Nanobody substitutions at the interface with UreE

The target was the urease accessory protein UreE from Bacillaceae.

Target sequence: MIIEQIVGNLDDISVSGRHIEKIYLSSDDLVKRIQRVTTDHGKEIGIRLKESKDLMDGDILFMDERNMIVISVMSDDLLVIQPANIKQMGEIAHQLGNRHLPAQFEGEVMLVQYDYLVEELLEQLDVPYSRQIRKVKKAFRHIGHHHG

Starting nanobody, numbered sequentially along the chain: EVQLVESGGGLVQPGGSLRLSCAASGFTFRLKYNIHWVRRAPGKGEELVARIVLSFGDTYYADSVKGRFTISADISKNTAYLQMNSLRVEDTAVYYCARSNITDPDNTDIGDIDHWGQGTLVTVSS

A model of the two together, with the target as the first chain:
Amino acid sequence: MIIEQIVGNLDDISVSGRHIEKIYLSSDDLVKRIQRVTTDHGKEIGIRLKESKDLMDGDILFMDERNMIVISVMSDDLLVIQPANIKQMGEIAHQLGNRHLPAQFEGEVMLVQYDYLVEELLEQLDVPYSRQIRKVKKAFRHIGHHHG
Amino acid sequence: EVQLVESGGGLVQPGGSLRLSCAASGFTFRLKYNIHWVRRAPGKGEELVARIVLSFGDTYYADSVKGRFTISADISKNTAYLQMNSLRVEDTAVYYCARSNITDPDNTDIGDIDHWGQGTLVTVSS
Repeated sequence: MIIEQIVGNLDDISVSGRHIEKIYLSSDDLVKRIQRVTTDHGKEIGIRLKESKDLMDGDILFMDERNMIVISVMSDDLLVIQPANIKQMGEIAHQLGNRHLPAQFEGEVMLVQYDYLVEELLEQLDVPYSRQIRKVKKAFRHIGHHHG
Repeated sequence: EVQLVESGGGLVQPGGSLRLSCAASGFTFRLKYNIHWVRRAPGKGEELVARIVLSFGDTYYADSVKGRFTISADISKNTAYLQMNSLRVEDTAVYYCARSNITDPDNTDIGDIDHWGQGTLVTVSS
């Protein structure tokens, strides 16, 4: 079975009454538009997306009247960073940007993958944070540089 | 040496109250740590009773103790507390203070704990 497009996402579609077959991916695999995966029922599936976009947690790869196949992202080891104010957010975002570390933002919270040097920096700057095992919706990805 | 020392356990009648204390030594209560109270009732496995994320003050309580137990911490005294009100016979257990530096907010698994206290016995009986 070859999947060439994403049908939708669980965030946007009611799924009452369908059986859900899952593909478990690490967050790092969400950027892979071409990959071979195995479902939780042992079915082998080739993913070959034609569109240039990342997979996300809850993406529906197949759906009919009775069944659907859905991406389920495995949890990451994260630093959940909650700076006390915008100045502190600016400082930590600048510092992590200088280290080329990808980040995600949810409201006033910054998420990065666990790195002990980042944890040491947060402690040194007295920035509130918590190390948590959590699912991310999207891949961690740098915006690419253009060298021209 | 990292140590957690519990105190405040004892015998109490149903409906009574106890306050458990957990004094830390060998480390300082800091933003990176979480403090847990875990109990083991006779003949049963370990149950996460409460957890506090020191950085945010976020708390977790088991359904069996919600509204009756309160976890707190005094960072300046390096001490955590468990206030137990409206005690029931089924609360009889050894209560352990524990530390972690990682948590799963959607999971009550205690596998992330890196240090345990020795425990204090709470007996609820007439």

All structures, and the effect of every substitution, were inferred from computer predictions rather than measured.

Trial 1. Changing serine 55 to asparagine in the binder's CDR2 had a negative predicted effect. Ser55 had rested against target Tyr129 and hydrogen-bonded to its backbone. The variant could not be placed reliably on UreE, but a longer side chain may fit poorly so near the target's main chain. The starting nanobody remained the working design.

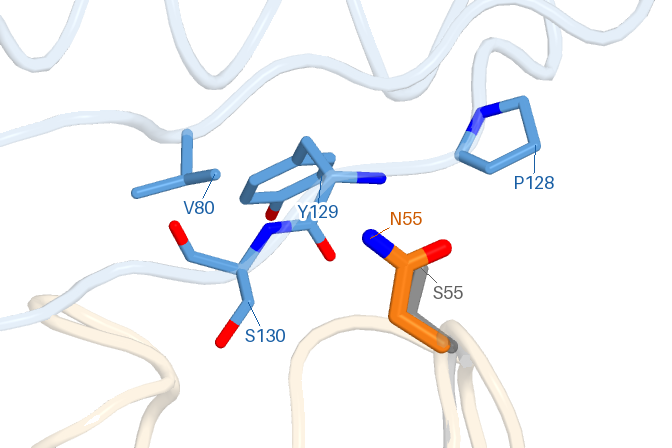
Serine 55 to asparagine, with the old side chain in gray, the new one in orange, and target Val80, Pro128, Tyr129 and Ser130 in blue. In every panel, a dashed line is a polar contact in that particular model; the text goes by what most predictions agree on, which may be fewer bonds.

Trial 2. With leucine 31 changed to arginine in CDR1, the nanobody was predicted to bind better. Leucine had only grazed the target from Asp126 to Tyr129. Arginine packed along this stretch and formed a salt bridge with Asp126, although binder Lys32 lost its packing on Tyr129. A long side chain with a positive tip probably suits this acidic site. Arg31 entered the working design.

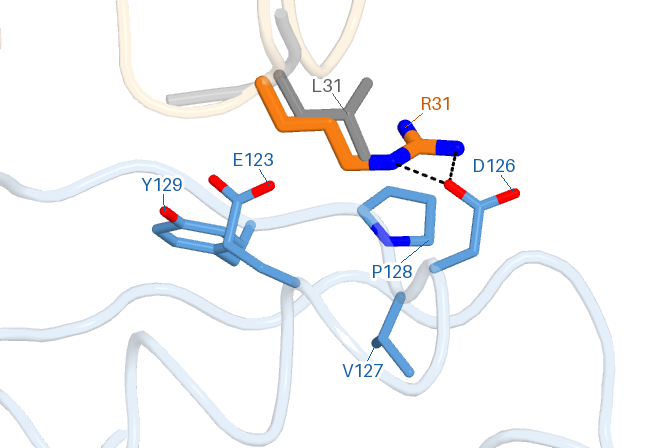
Leucine 31 to arginine, with target Glu123 and Asp126 through Tyr129.

Trial 3. Two substitutions, arginine 31 to leucine in CDR1 and isoleucine 102 to asparagine in CDR3, together had a strongly negative predicted effect. Arg31 had supplied the salt bridge to target Asp126, and Ile102 had lain against target Arg131 and Ile133. No dependable complex emerged, and this trial alone could not apportion the loss.

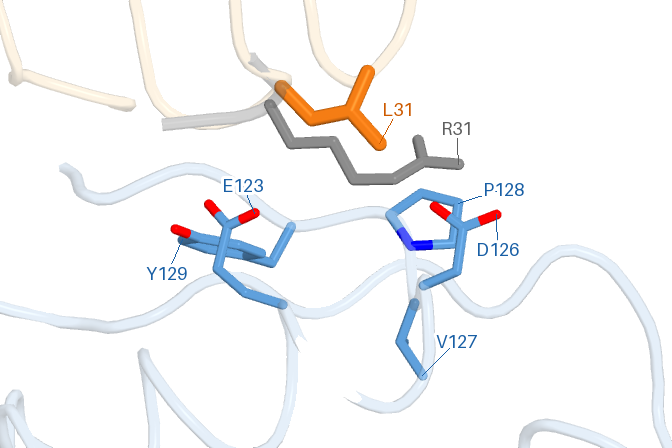
Arginine 31 to leucine, with target Glu123 and Asp126 through Tyr129.

Trial 4. Changing lysine 32 to valine in CDR1 gave a variant predicted to bind far worse. Lys32 had made only marginal contact with target Glu119, Glu123 and Tyr129, and the variant's placement was uncertain, so direct contacts did not explain so large a loss. A positive charge near the two glutamates may have helped even at a distance.

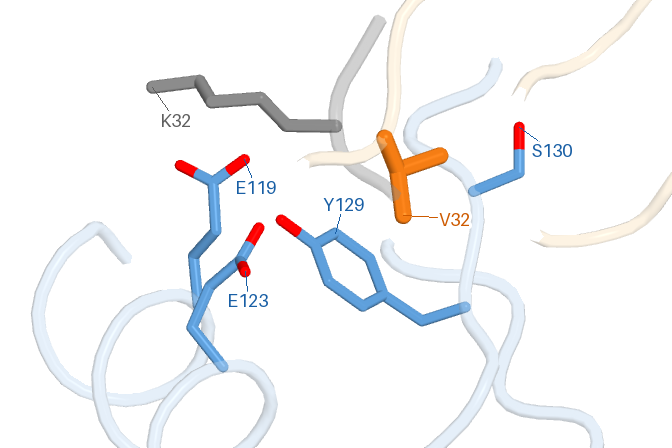
Lysine 32 to valine, with target Glu119, Glu123 and Tyr129.

Trial 5. Isoleucine 102 to asparagine was tried alone, and predicted binding fell steeply. Isoleucine had packed against Arg131 and Ile133 on a target strand, whereas the variant had no convincing binding arrangement. A polar amide is probably a poor partner for the hydrocarbon parts of those side chains. This substitution was thus damaging even with binder Arg31 present.

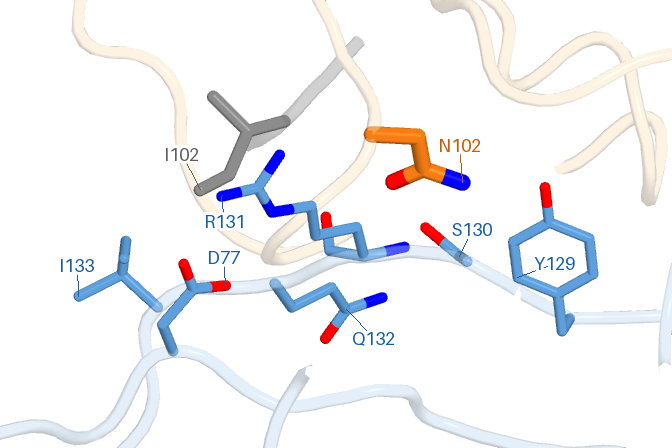
Isoleucine 102 to asparagine, with target Arg131, Gln132 and Ile133.

Trial 6. Arginine 31 to tyrosine was paired with phenylalanine 56 to tyrosine in CDR2, and the predicted effect was negative. Tyr31 still lay along target Asp126 to Pro128 but could not form the salt bridge. Tyr56 gained a hydrogen bond to the backbone of target Val80 while losing Pro128 and Tyr129. Elsewhere, binder Arg30 gained a salt bridge to target Glu123, and binder Lys32 and Ser55 settled against Tyr129. These gains apparently fell short of the losses, though neither substitution was tested alone.

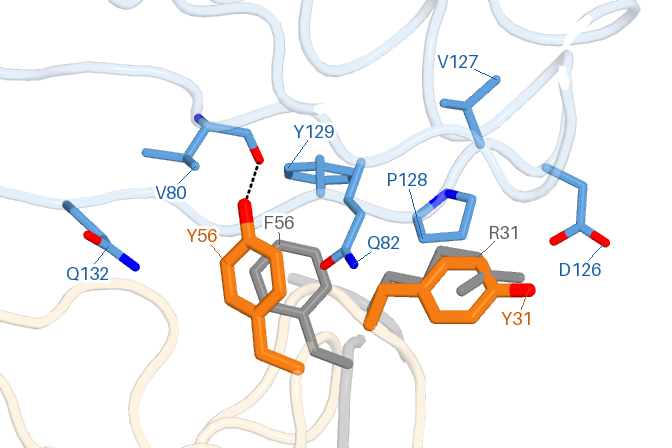
Arginine 31 to tyrosine and phenylalanine 56 to tyrosine, with target Val80, Gln82 and Asp126 through Tyr129.

Trial 7. A variant combining lysine 32 to arginine in CDR1 with valine 53 to isoleucine in CDR2 was predicted to bind better. Where lysine had hardly reached the target helix, Arg32 formed salt bridges with its Glu119, Glu120 and Glu123, plus a backbone hydrogen bond to Glu123. Ile53 skimmed target Ser130, as valine had, and also Gln132. Arginine's broad charged group, which can engage several carboxylates, was the likelier cause, but its effect was not isolated. Both substitutions were carried forward.

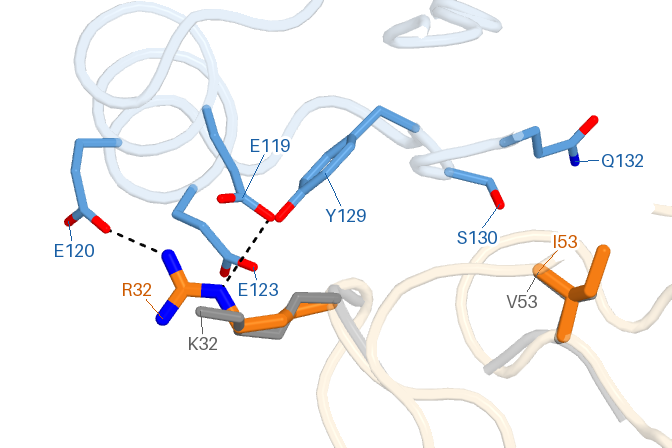
Lysine 32 to arginine and valine 53 to isoleucine, with target Glu119, Glu120, Glu123, Ser130 and Gln132.

Trial 8. Changing proline 105 to leucine in CDR3 made predicted binding worse. Leucine kept proline's contact with target Gln132 and added Arg134, while binder Arg31 gained packing on target Asp126. The contacts therefore did not explain the decline. Proline's ring may have helped hold the loop in shape.

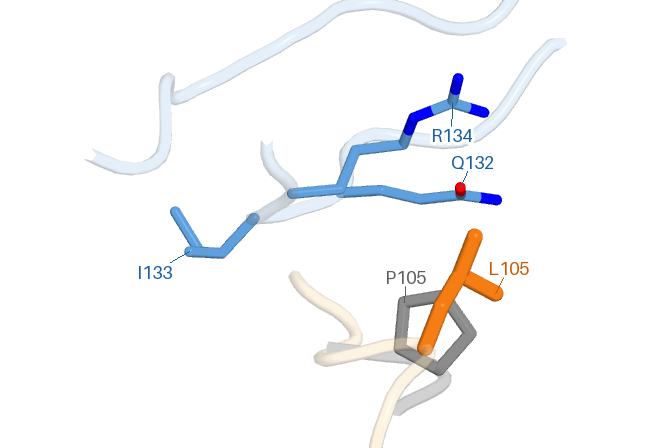
Proline 105 to leucine, with target Gln132, Ile133 and Arg134.

Trial 9. For serine 55 to phenylalanine, the predicted effect was strongly negative. Phenylalanine has no hydroxyl to replace serine's hydrogen bond to the backbone of target Tyr129, and the complex could not be modelled with confidence. Together with the asparagine result, this suggested a need for a small hydrogen-bonding side chain.

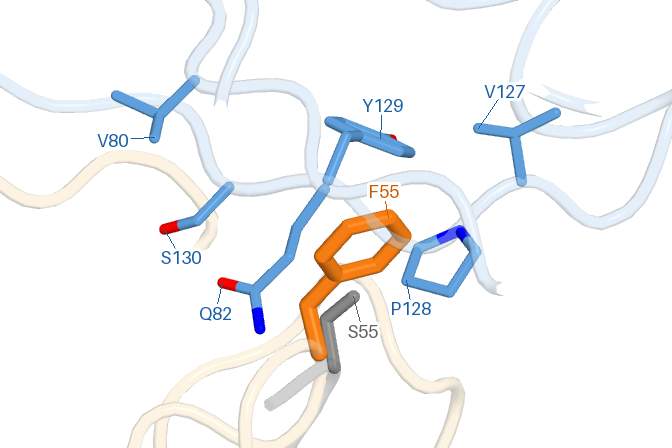
Serine 55 to phenylalanine, with target Val80, Gln82 and Val127 through Ser130.

Trial 10. Changing aspartate 112 to leucine in CDR3 had a positive predicted effect. Aspartate had made no consistent contact with UreE, whereas leucine rested on target Ile133, which binder Ile102 and Asp104 also touched. Extra nonpolar cover for Ile133 plausibly outweighed the loss of contact between binder Phe56 and target Val80. Leu112 joined Arg31, Arg32 and Ile53 in the working design.

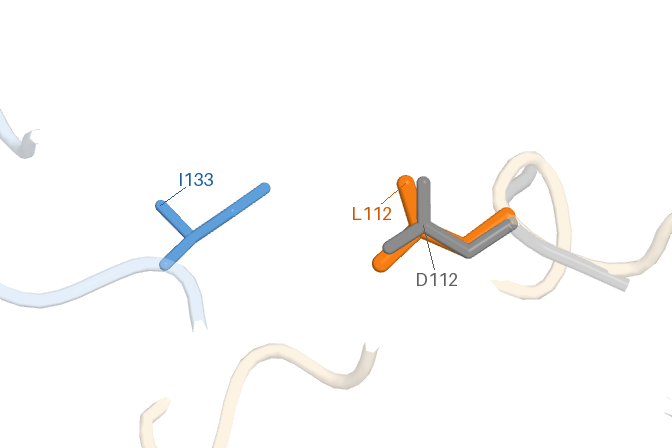
Aspartate 112 to leucine, with target Ile133.

Trial 11. When aspartate 104 was changed to leucine in CDR3, the nanobody was predicted to bind worse. Both residues packed against target Ile133, but with Leu104 present, binder Leu112 no longer did. The two leucines may have competed for one surface, or aspartate may have supported the loop's conformation.

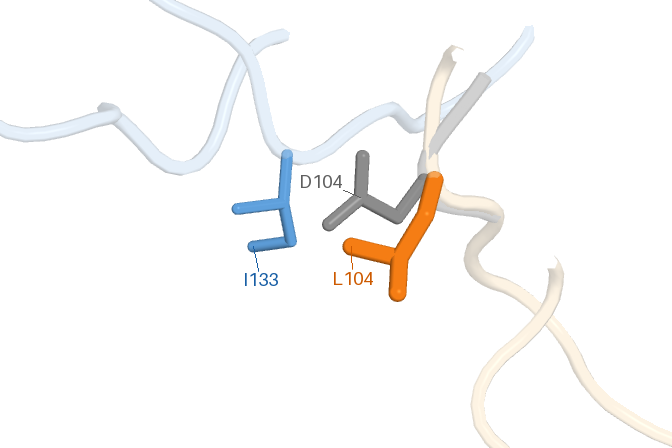
Aspartate 104 to leucine, with target Ile133.

Trial 12. Isoleucine 102 to tryptophan and threonine 103 to histidine, made together in CDR3, had a large negative predicted effect. Trp102 kept target Arg131 and Ile133 and exchanged Gln132 for Asp77. Thr103 had formed backbone-to-backbone hydrogen bonds with target Arg131 and Ile133; His103 touched Gln132 but kept only the bond to Arg131. Binder Asp104 also lost contact with Ile133. Either bulky ring, or both, may have loosened the pairing between loop and strand.

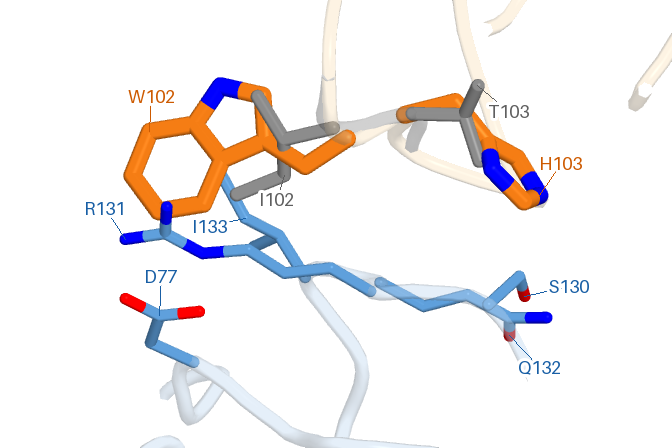
Isoleucine 102 to tryptophan and threonine 103 to histidine, with target Asp77 and Ser130 through Ile133.

Trial 13. With arginine 31 changed to leucine and serine 55 to valine, predicted binding was far worse. The nanobody shifted on UreE, and neither new residue held a stable contact. The salt bridge to target Asp126 and the hydrogen bond to Tyr129 disappeared, as did the backbone bond from binder Arg32 to target Glu123 and the packing of binder Phe56 on target Pro128. Removing two polar anchors at once probably unsettled their neighbors.

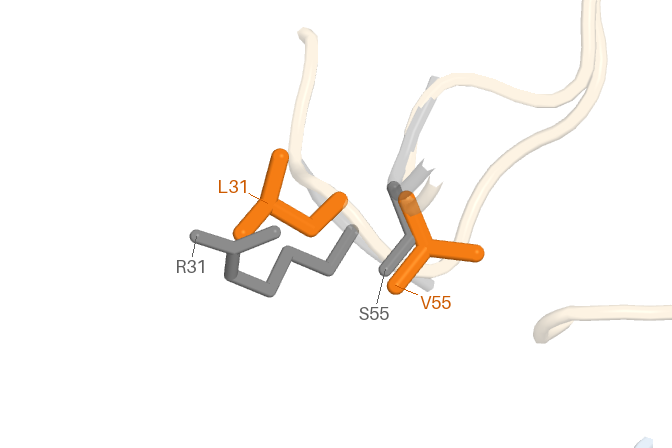
Arginine 31 to leucine and serine 55 to valine in close-up.

Trial 14. The substitution of aspartate 104 to tryptophan had a negative predicted effect. Tryptophan lay against target Ile133 just as aspartate had, so the contacts offered no explanation. Since leucine also fared worse, this position may prefer a small or charged side chain to a hydrophobic one.

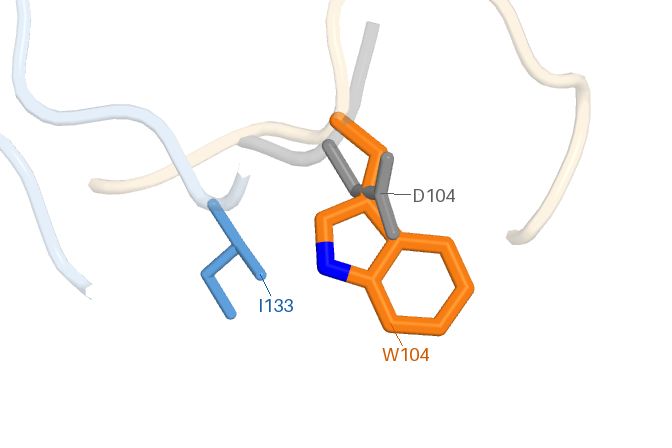
Aspartate 104 to tryptophan, with target Ile133.

Trial 15. Changing isoleucine 53 to phenylalanine in CDR2 produced a variant predicted to bind worse. Isoleucine had lightly brushed target Ser130 and Gln132, while phenylalanine packed against Ser130. Closer contact did not account for the loss; perhaps the large ring fitted awkwardly beside this small polar residue.

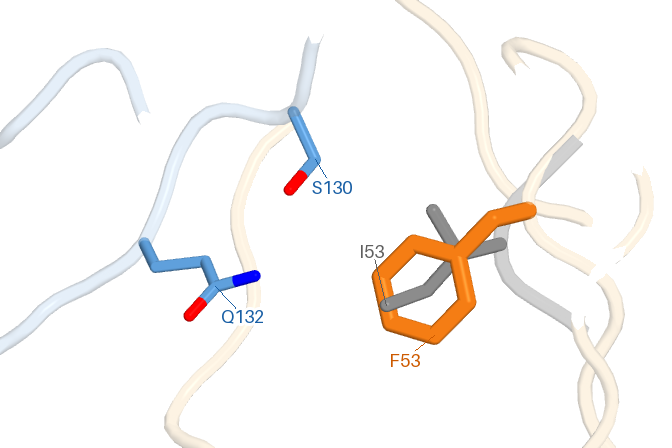
Isoleucine 53 to phenylalanine, with target Ser130 and Gln132.

Trial 16. Asparagine 34 to aspartate, in CDR1, weakened predicted binding. A faint contact with target Ser130 vanished, binder Arg31 lost its packing on target Val127, and binder Arg32 lost its backbone bond to target Glu123, although binder Phe56 regained target Val80. The new negative charge may have disturbed a loop that faced an acidic surface.

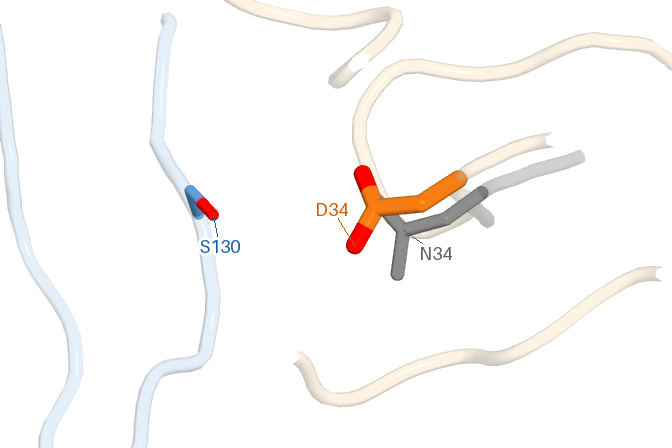
Asparagine 34 to aspartate, with target Ser130.

Trial 17. After arginine 32 was changed to tyrosine, the nanobody was predicted to bind much worse. In the working design, Arg32 had a salt bridge with target Glu119 and a backbone hydrogen bond to Glu123. Tyr32 merely leaned on target Glu123 and Tyr129, and binder Arg31 lost both its salt bridge to target Asp126 and its packing on Val127 and Pro128. As with valine, the missing positive charge was a likely cause.

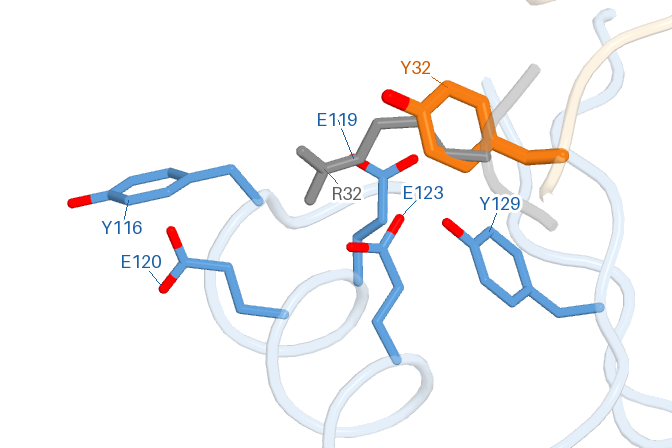
Arginine 32 to tyrosine, with target Tyr116, Glu119, Glu120, Glu123 and Tyr129.

The highest-ranked variant was the working design from trial 10, which carried leucine 31 to arginine, lysine 32 to arginine, valine 53 to isoleucine and aspartate 112 to leucine. It was predicted to bind far better than the starting nanobody, with moderate confidence in the modelled interface.

Final sequence: EVQLVESGGGLVQPGGSLRLSCAASGFTFRRRYNIHWVRRAPGKGEELVARIILSFGDTYYADSVKGRFTISADISKNTAYLQMNSLRVEDTAVYYCARSNITDPDNTDIGLIDHWGQGTLVTVSS

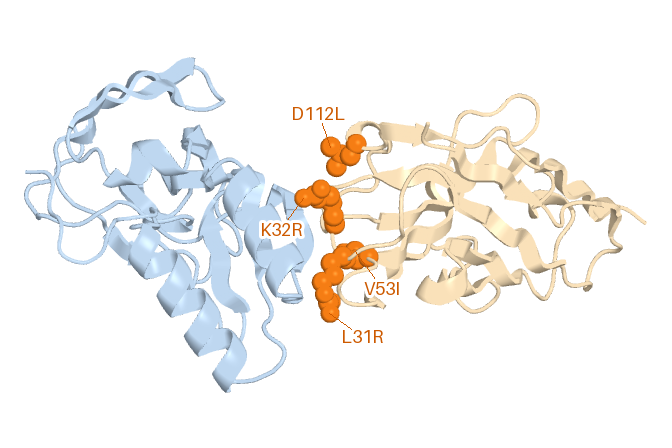
The final complex, with UreE in pale blue, the nanobody in pale orange and the side chains that differ from the start as orange spheres.

Against UreE, the predictions favored a positively charged CDR1, with binder Arg30, Arg31 and Arg32 paired with target Glu123, Asp126 and Glu119, respectively. In CDR2 they favored a small serine at 55, bonded to the backbone of target Tyr129, and the best design kept the aromatic Phe56 against target Gln82 and Pro128 to Ser130. In CDR3 they favored aliphatic side chains at 102 and 112 around target Ile133, with the Thr103 backbone paired to the target strand and Asp104 and Pro105 retained. They disfavored uncharged residues at binder positions 31 and 32, aspartate at 34, asparagine at 102, phenylalanine at 53, larger side chains at 55, 104 and 105, and bulky rings at 102 and 103 together.